Mutating a nanobody against a Petrotogaceae transcriptional repressor

Our target was a transcriptional repressor from Petrotogaceae, possibly a single domain of it: MFKTREQIVETLKRNKIHPTPNRVLIAEIILNATNHPSTDEIHLTLTKRGKNISFTSVYNIIKVLQKANLIKELKYSERSRFDPNLKPHSHFICEICGKVYDVDGEQNISVPNEIMGMKVNEVEVIYRGICNNCKSN

The starting nanobody, numbered sequentially along its chain, was: QVQLQESGGGLVQAGGSLRLSCAASGYTSSSPYTGWYRQAPGKEREFVAAIYRRGTTAYADSVKGRFTISRDNAKNTVYLQMNSLKPEDTAVYYCAADDESSDTDKYWGQGTQVTVSS

Modelled complex:
Amino acid sequence: MFKTREQIVETLKRNKIHPTPNRVLIAEIILNATNHPSTDEIHLTLTKRGKNISFTSVYNIIKVLQKANLIKELKYSERSRFDPNLKPHSHFICEICGKVYDVDGEQNISVPNEIMGMKVNEVEVIYRGICNNCKSN
Amino acid sequence: QVQLQESGGGLVQAGGSLRLSCAASGYTSSSPYTGWYRQAPGKEREFVAAIYRRGTTAYADSVKGRFTISRDNAKNTVYLQMNSLKPEDTAVYYCAADDESSDTDKYWGQGTQVTVSS
Repeated sequence: MFKTREQIVETLKRNKIHPTPNRVLIAEIILNATNHPSTDEIHLTLTKRGKNISFTSVYNIIKVLQKANLIKELKYSERSRFDPNLKPHSHFICEICGKVYDVDGEQNISVPNEIMGMKVNEVEVIYRGICNNCKSN
Repeated sequence: QVQLQESGGGLVQAGGSLRLSCAASGYTSSSPYTGWYRQAPGKEREFVAAIYRRGTTAYADSVKGRFTISRDNAKNTVYLQMNSLKPEDTAVYYCAADDESSDTDKYWGQGTQVTVSS
């Protein structure tokens, strides 16, 4: 679901986030991402576009988006990655390069209300292995 | 405060190599970001290469395969190895770094001249 800049600004305002130019740029990158970017990768994207923004500013803006529940932090490795898809779904994690992929067709995971007398709020399925790029290298 | 000192520039013939150094002081920990930029006369400053604390490296398309960025944490120094130099690489090269404890933009060095003769 590609979001336009106008839709990004509307999303930020709806969530009580003042839509500064840098917040809009970073939100546009993250909310349209399918490759689960890290902070480094988001900062690099802006740098290649000629934006002179510090890494600390990028990090702080990402935290604003995370606190507003617009993105989810994926802590599958030492480097956090960010996922704009908040619906329950599964991931594949490459043990070589660390990239995170969405797993399509994972529709039969039930989320029980309770397990062993404990309330269940979320079920997460993670696949770990070697991605196609690392497999062919 | 963070201070950056570039070195290693000079005159070199096309096809040659140079290694630039960016020595940093004033950090309490490793820099979250160090980048190399260059500015040719009459042109805007452009991104060349970057290295992040967590290991990501990146390069401008015009230098991929020829330039390599690396870091020696013991010396608090970031290097740019420049191979197969072309006259188009002639520029003043600047390093830039972020301060982890500050919300300011980048700190910049004074620059070092690289001149590639044909």

All structures and binding changes described here were predicted by computation, and none was observed experimentally.

We began with D98H in the nanobody's CDR3, where the aspartate lay against target S54 and F55 and hydrogen-bonded to the F55 backbone. The mutation was predicted to destabilize the complex strongly, and the candidate could not be docked reliably. A histidine ring probably could not reproduce the compact carboxylate's bond.

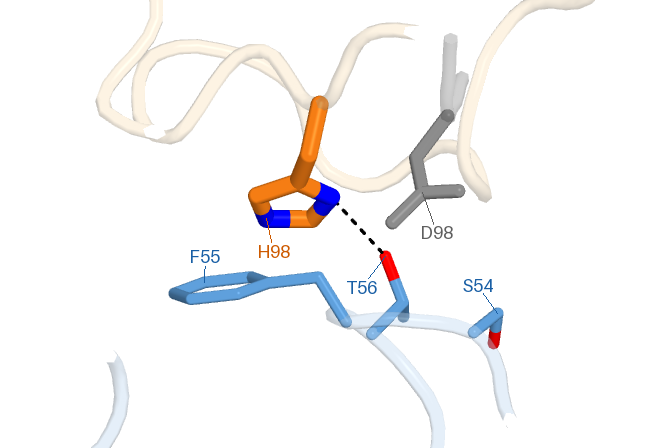
D98H beside target S54, F55 and T56, with the old side chain gray, the new one orange and target residues blue. Only one of the repeated predictions is pictured each time, with dashes for its possible hydrogen bonds; the text counts only contacts that most of the models share.

Also in CDR3, D105F replaced an aspartate that only grazed target N52 and S54. This was computed to be unfavorable, and the binding geometry became uncertain. Such light contacts hardly explain the loss, though the large ring may have disturbed the loop.

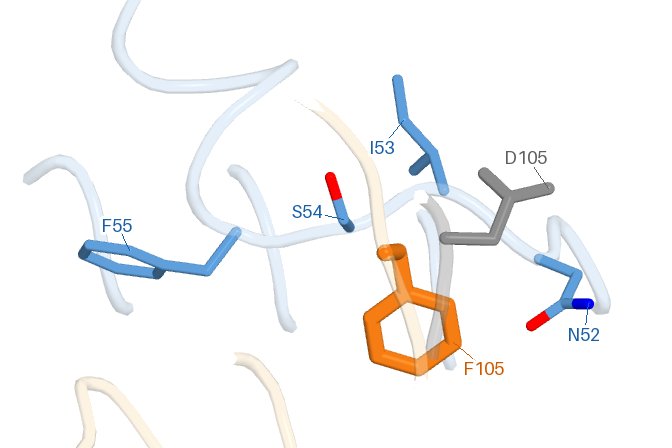
D105F, overlaid on the baseline pose, near target N52, I53, S54 and F55.

Y52F took us to CDR2. The tyrosine rested against target D40, H43 and F55 and hydrogen-bonded to H43 and the L44 backbone. Its replacement was computed to be highly unfavorable, leaving no trustworthy binding mode. Phenylalanine lacks only the hydroxyl, so that group's hydrogen bonds were probably essential.

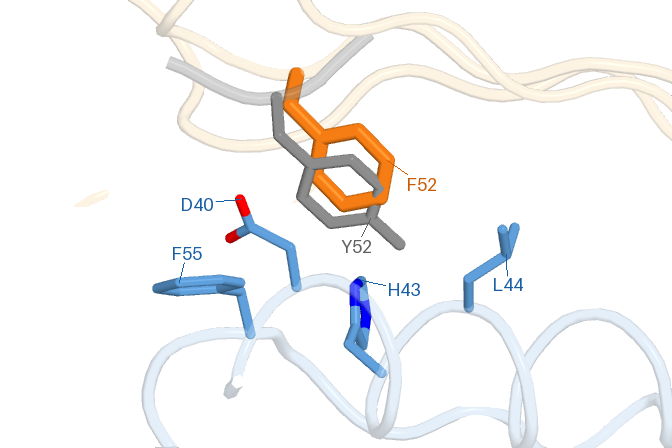
Y52F among target D40, H43, L44 and F55.

Next came T56L in CDR2, where the nanobody's threonine touched target D40 and hydrogen-bonded to D40 and R79. The mutation was predicted to stabilize the complex, and this candidate became the baseline. Leucine gave up both bonds but lay against D40 and E41. Meanwhile, nanobody Y52 gained contact with target L44, and nanobody D103 with the target's own T56. Acidic residues have nonpolar stems, and covering those was plausibly worth more than hydrogen bonds that competed with water.

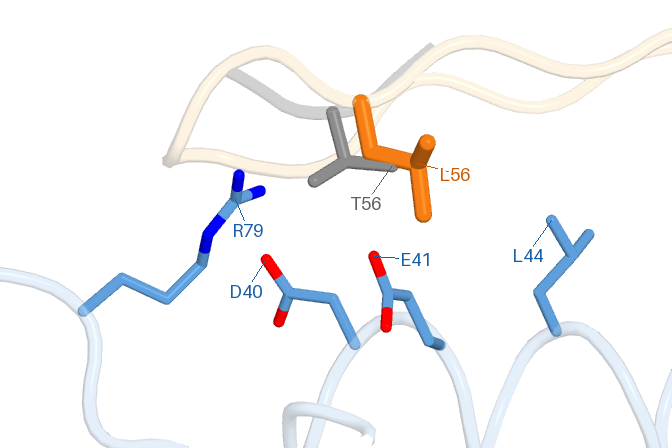
T56L with target D40, E41, L44 and R79.

E100V changed a CDR3 glutamate that just brushed target T56. It was computed to be about neutral, so we kept the baseline. The valine found no lasting partner, suggesting that this position contributed little.

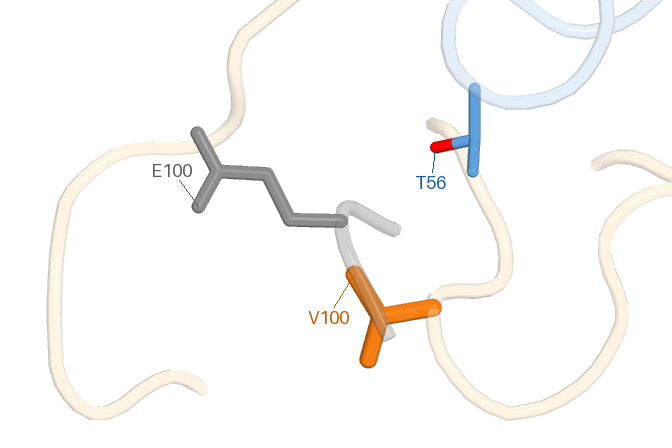
E100V near target T56.

With D98L we returned to the aspartate that met target S54 and bonded to the F55 backbone. Strong destabilization was predicted, and no dependable pose emerged. Leucine is fairly close in size but cannot accept a hydrogen bond, so this site appeared to need the aspartate's polar tip.

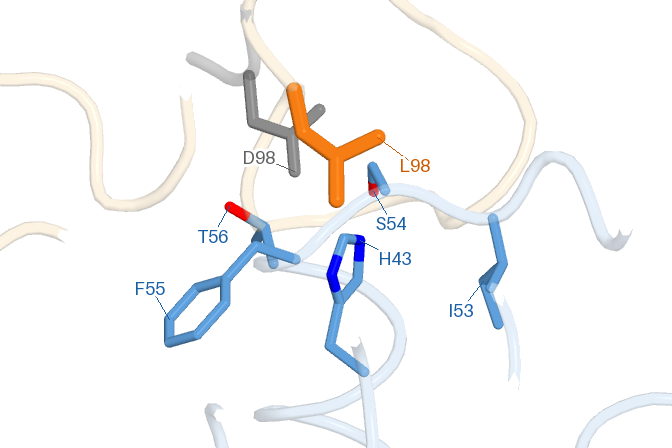
D98L, overlaid on the baseline pose, with target H43, I53, S54, F55 and T56.

Y52N exchanged the tyrosine that now touched target D40, H43, L44 and F55 while bonding to H43 and the L44 backbone. The computed effect was very unfavorable, with the nanobody's placement unresolved. Asparagine can form hydrogen bonds, but it presumably lacked both the reach and the broad face of the ring.

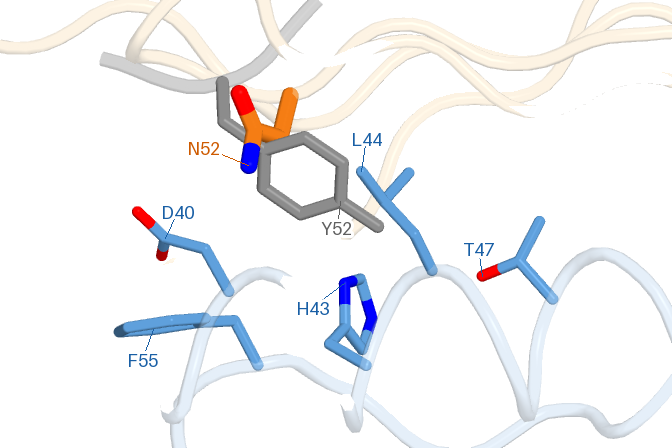
Y52N surrounded by target D40, H43, L44, T47 and F55.

A58G removed a CDR2 methyl group that sat against target L44. This was computed to be favorable and joined T56L in the baseline. Glycine scarcely reached L44, but the nanobody's framework residue F47 regained a contact with that leucine. Removing the methyl may have let the larger ring settle against the target helix.

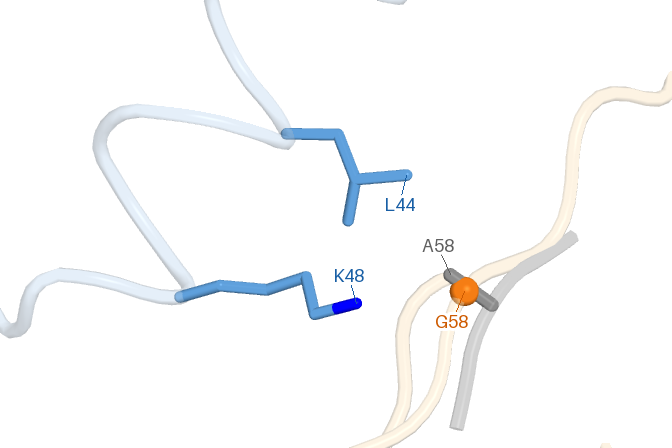
A58G beside target L44 and K48.

We then paired Y52L with D103Y. Nanobody Y52 held its contacts around target H43 and L44, while D103, in CDR3, touched target T56 and hydrogen-bonded to S57. Together they were predicted to destabilize the complex severely, and no clear pose remained. Losing Y52 could have been enough, given the earlier candidates, so we could not judge D103Y separately.

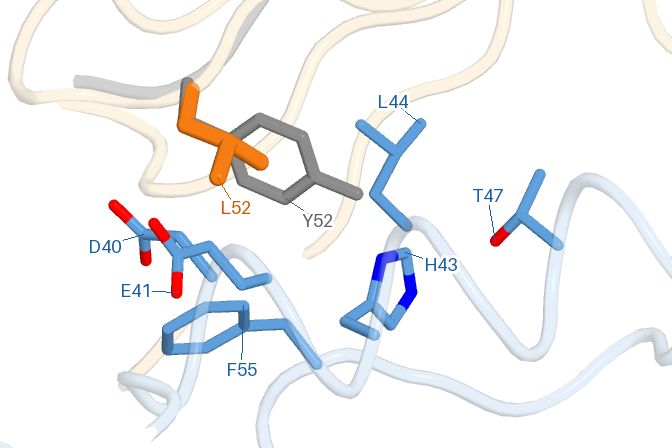
Y52L, overlaid on the baseline pose, with target D40, E41, H43, L44, T47 and F55.

S102K altered a CDR3 serine whose backbone hydrogen-bonded to target T56. Predicted stability was essentially unchanged, and the baseline stood. The lysine made only glancing contact with T56, so that bond seemed dispensable and the added charge apparently found no partner.

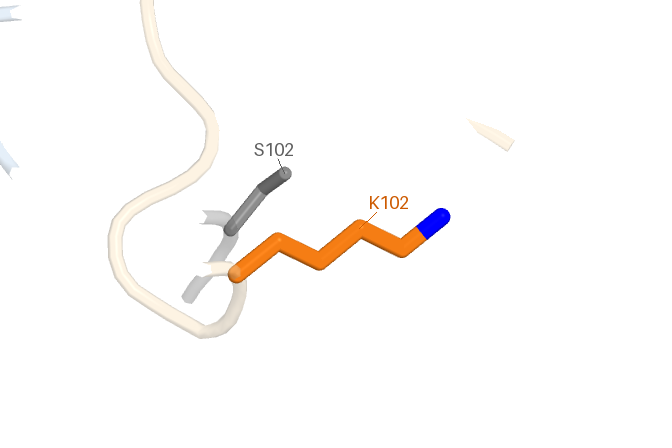
S102K, with no target residue close enough to be drawn.

D105T revisited a CDR3 aspartate that by now had no persistent contact with the target. This mutation was computed to make little difference and was not kept. Threonine likewise stayed clear of the target, hinting that the earlier difficulty with phenylalanine came from bulk or greasiness more than from lost charge.

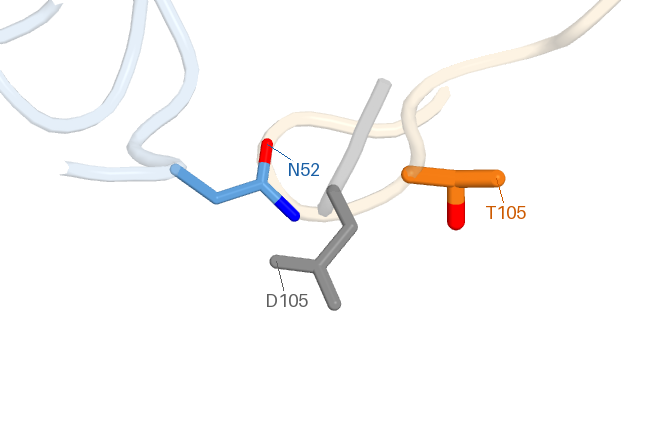
D105T near target N52.

Another candidate combined Y33F in CDR1 with R54L in CDR2. The tyrosine leaned on target H43, and the arginine lay against target R79, bonding to it through the nanobody's backbone. The pair was predicted to stabilize the complex, and both entered the baseline. F33 still met H43, while L54 kept the R79 contacts and added E78. Elsewhere, nanobody Y59 recovered a backbone bond to target K48, and D103 gained a backbone bond to target S54 and contact with S57, although D98 stopped pressing against F55. Removing a positive charge beside R79 may have helped, but neither mutation was tested alone.

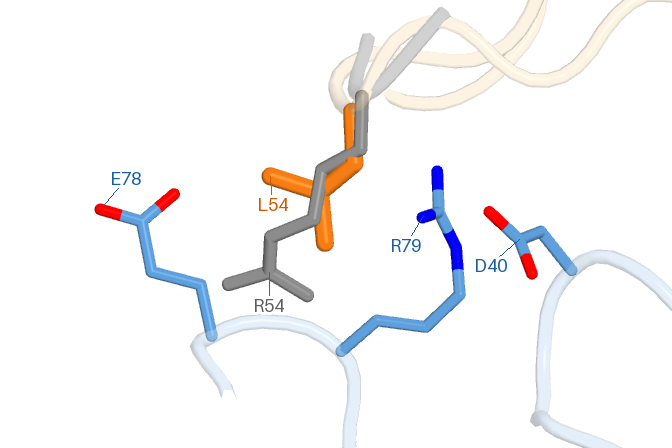
R54L with target D40, E78 and R79.

L54V and L56K changed two CDR2 leucines, the first against target E78 and R79, the second against D40, E41 and L44. The combination was computed to be unfavorable. Valine merely skimmed D40 and R79, and lysine retained only D40. Nanobody Y59 lost its bond to K48, and D103 shifted from target S54 toward T56 and N60. Reduced nonpolar coverage was a likely cause, and placing a positive charge beside acidic residues did not rescue the pair, though we could not divide the blame.

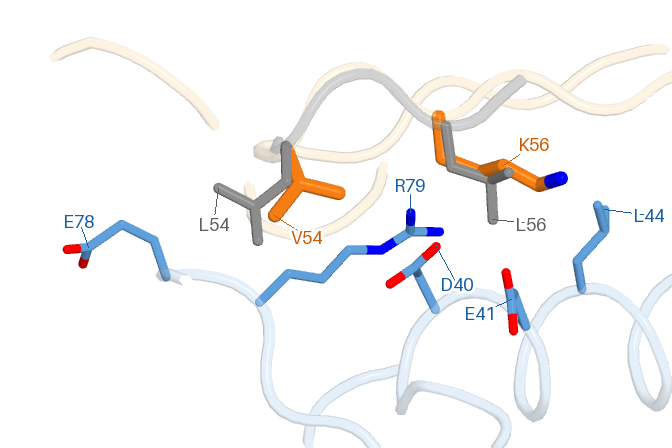
L54V and L56K with target D40, E41, L44, E78 and R79.

L54I swapped the leucine that touched target E78 and bonded through its backbone to R79 for an isomer. Destabilization was predicted, and the baseline stayed. Isoleucine touched only R79, without the bond, and backbone bonds from nanobody Y59, D103 and T104 to target K48, S54 and N52 also disappeared. Like valine, isoleucine branches next to the backbone, which may have shifted the loop and the interface with it.

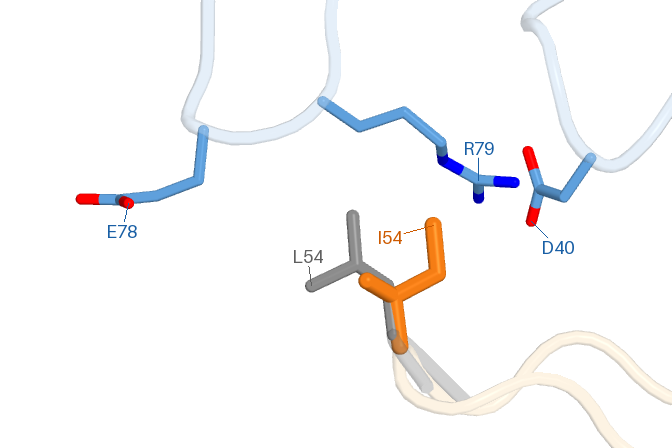
L54I beside target D40, E78 and R79.

Y52S replaced the tyrosine nestled among target D40, H43, L44 and F55. It was computed to be strongly unfavorable, with no reliable binding arrangement. Serine kept a hydroxyl, but probably held it too far from H43 and the L44 backbone and left the ring's space empty.

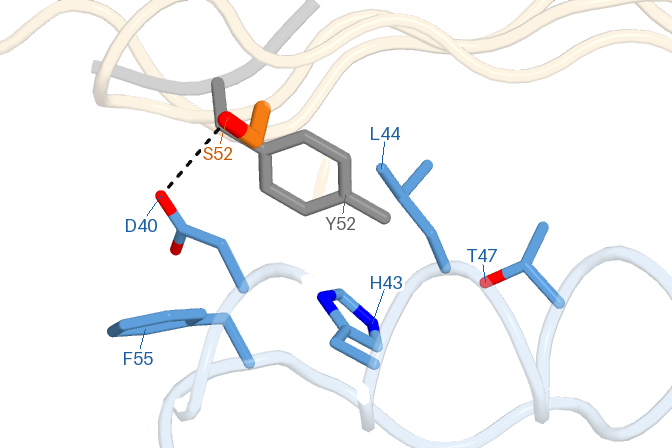
Y52S among target D40, H43, L44, T47 and F55.

The best design overall carried Y33F, R54L, T56L and A58G. Its interface was modelled with confidence, and it was predicted to form a far more stable complex than the starting nanobody: QVQLQESGGGLVQAGGSLRLSCAASGYTSSSPFTGWYRQAPGKEREFVAAIYRLGLTGYADSVKGRFTISRDNAKNTVYLQMNSLKPEDTAVYYCAADDESSDTDKYWGQGTQVTVSS

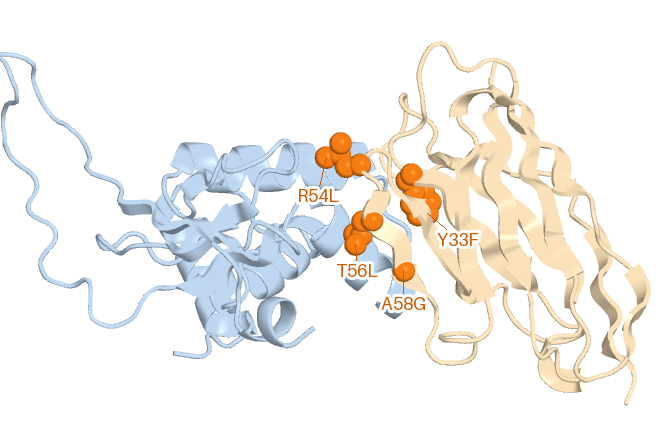
The whole final complex, with the target pale blue, the nanobody pale orange and side chains that differ from the start as orange spheres.

So what did this target want from a binder? Above all, the predictions favored two nanobody anchors: tyrosine at 52, with both ring and hydroxyl engaging target H43 and L44, and aspartate at 98, bonding to the target's F55 backbone. Every candidate that replaced either was predicted to be much less stable.

Around those anchors, the predictions favored leucine at nanobody 54 against target E78 and R79, leucine at 56 across D40, E41 and L44, and glycine at 58, apparently making room for F47. Nanobody F33 covered target H43, P32 covered F55, and CDR3 hydrogen-bonded along the target loop from N52 to S54.

The predictions argued against branching next to the backbone at nanobody 54 and a bulky ring at 105, and gave no support to lysine at 56. Mutations at 100 and 102 made little difference. Even beside charged target residues, the computed gains came with well-fitted nonpolar side chains, while the key polar anchors stayed in place.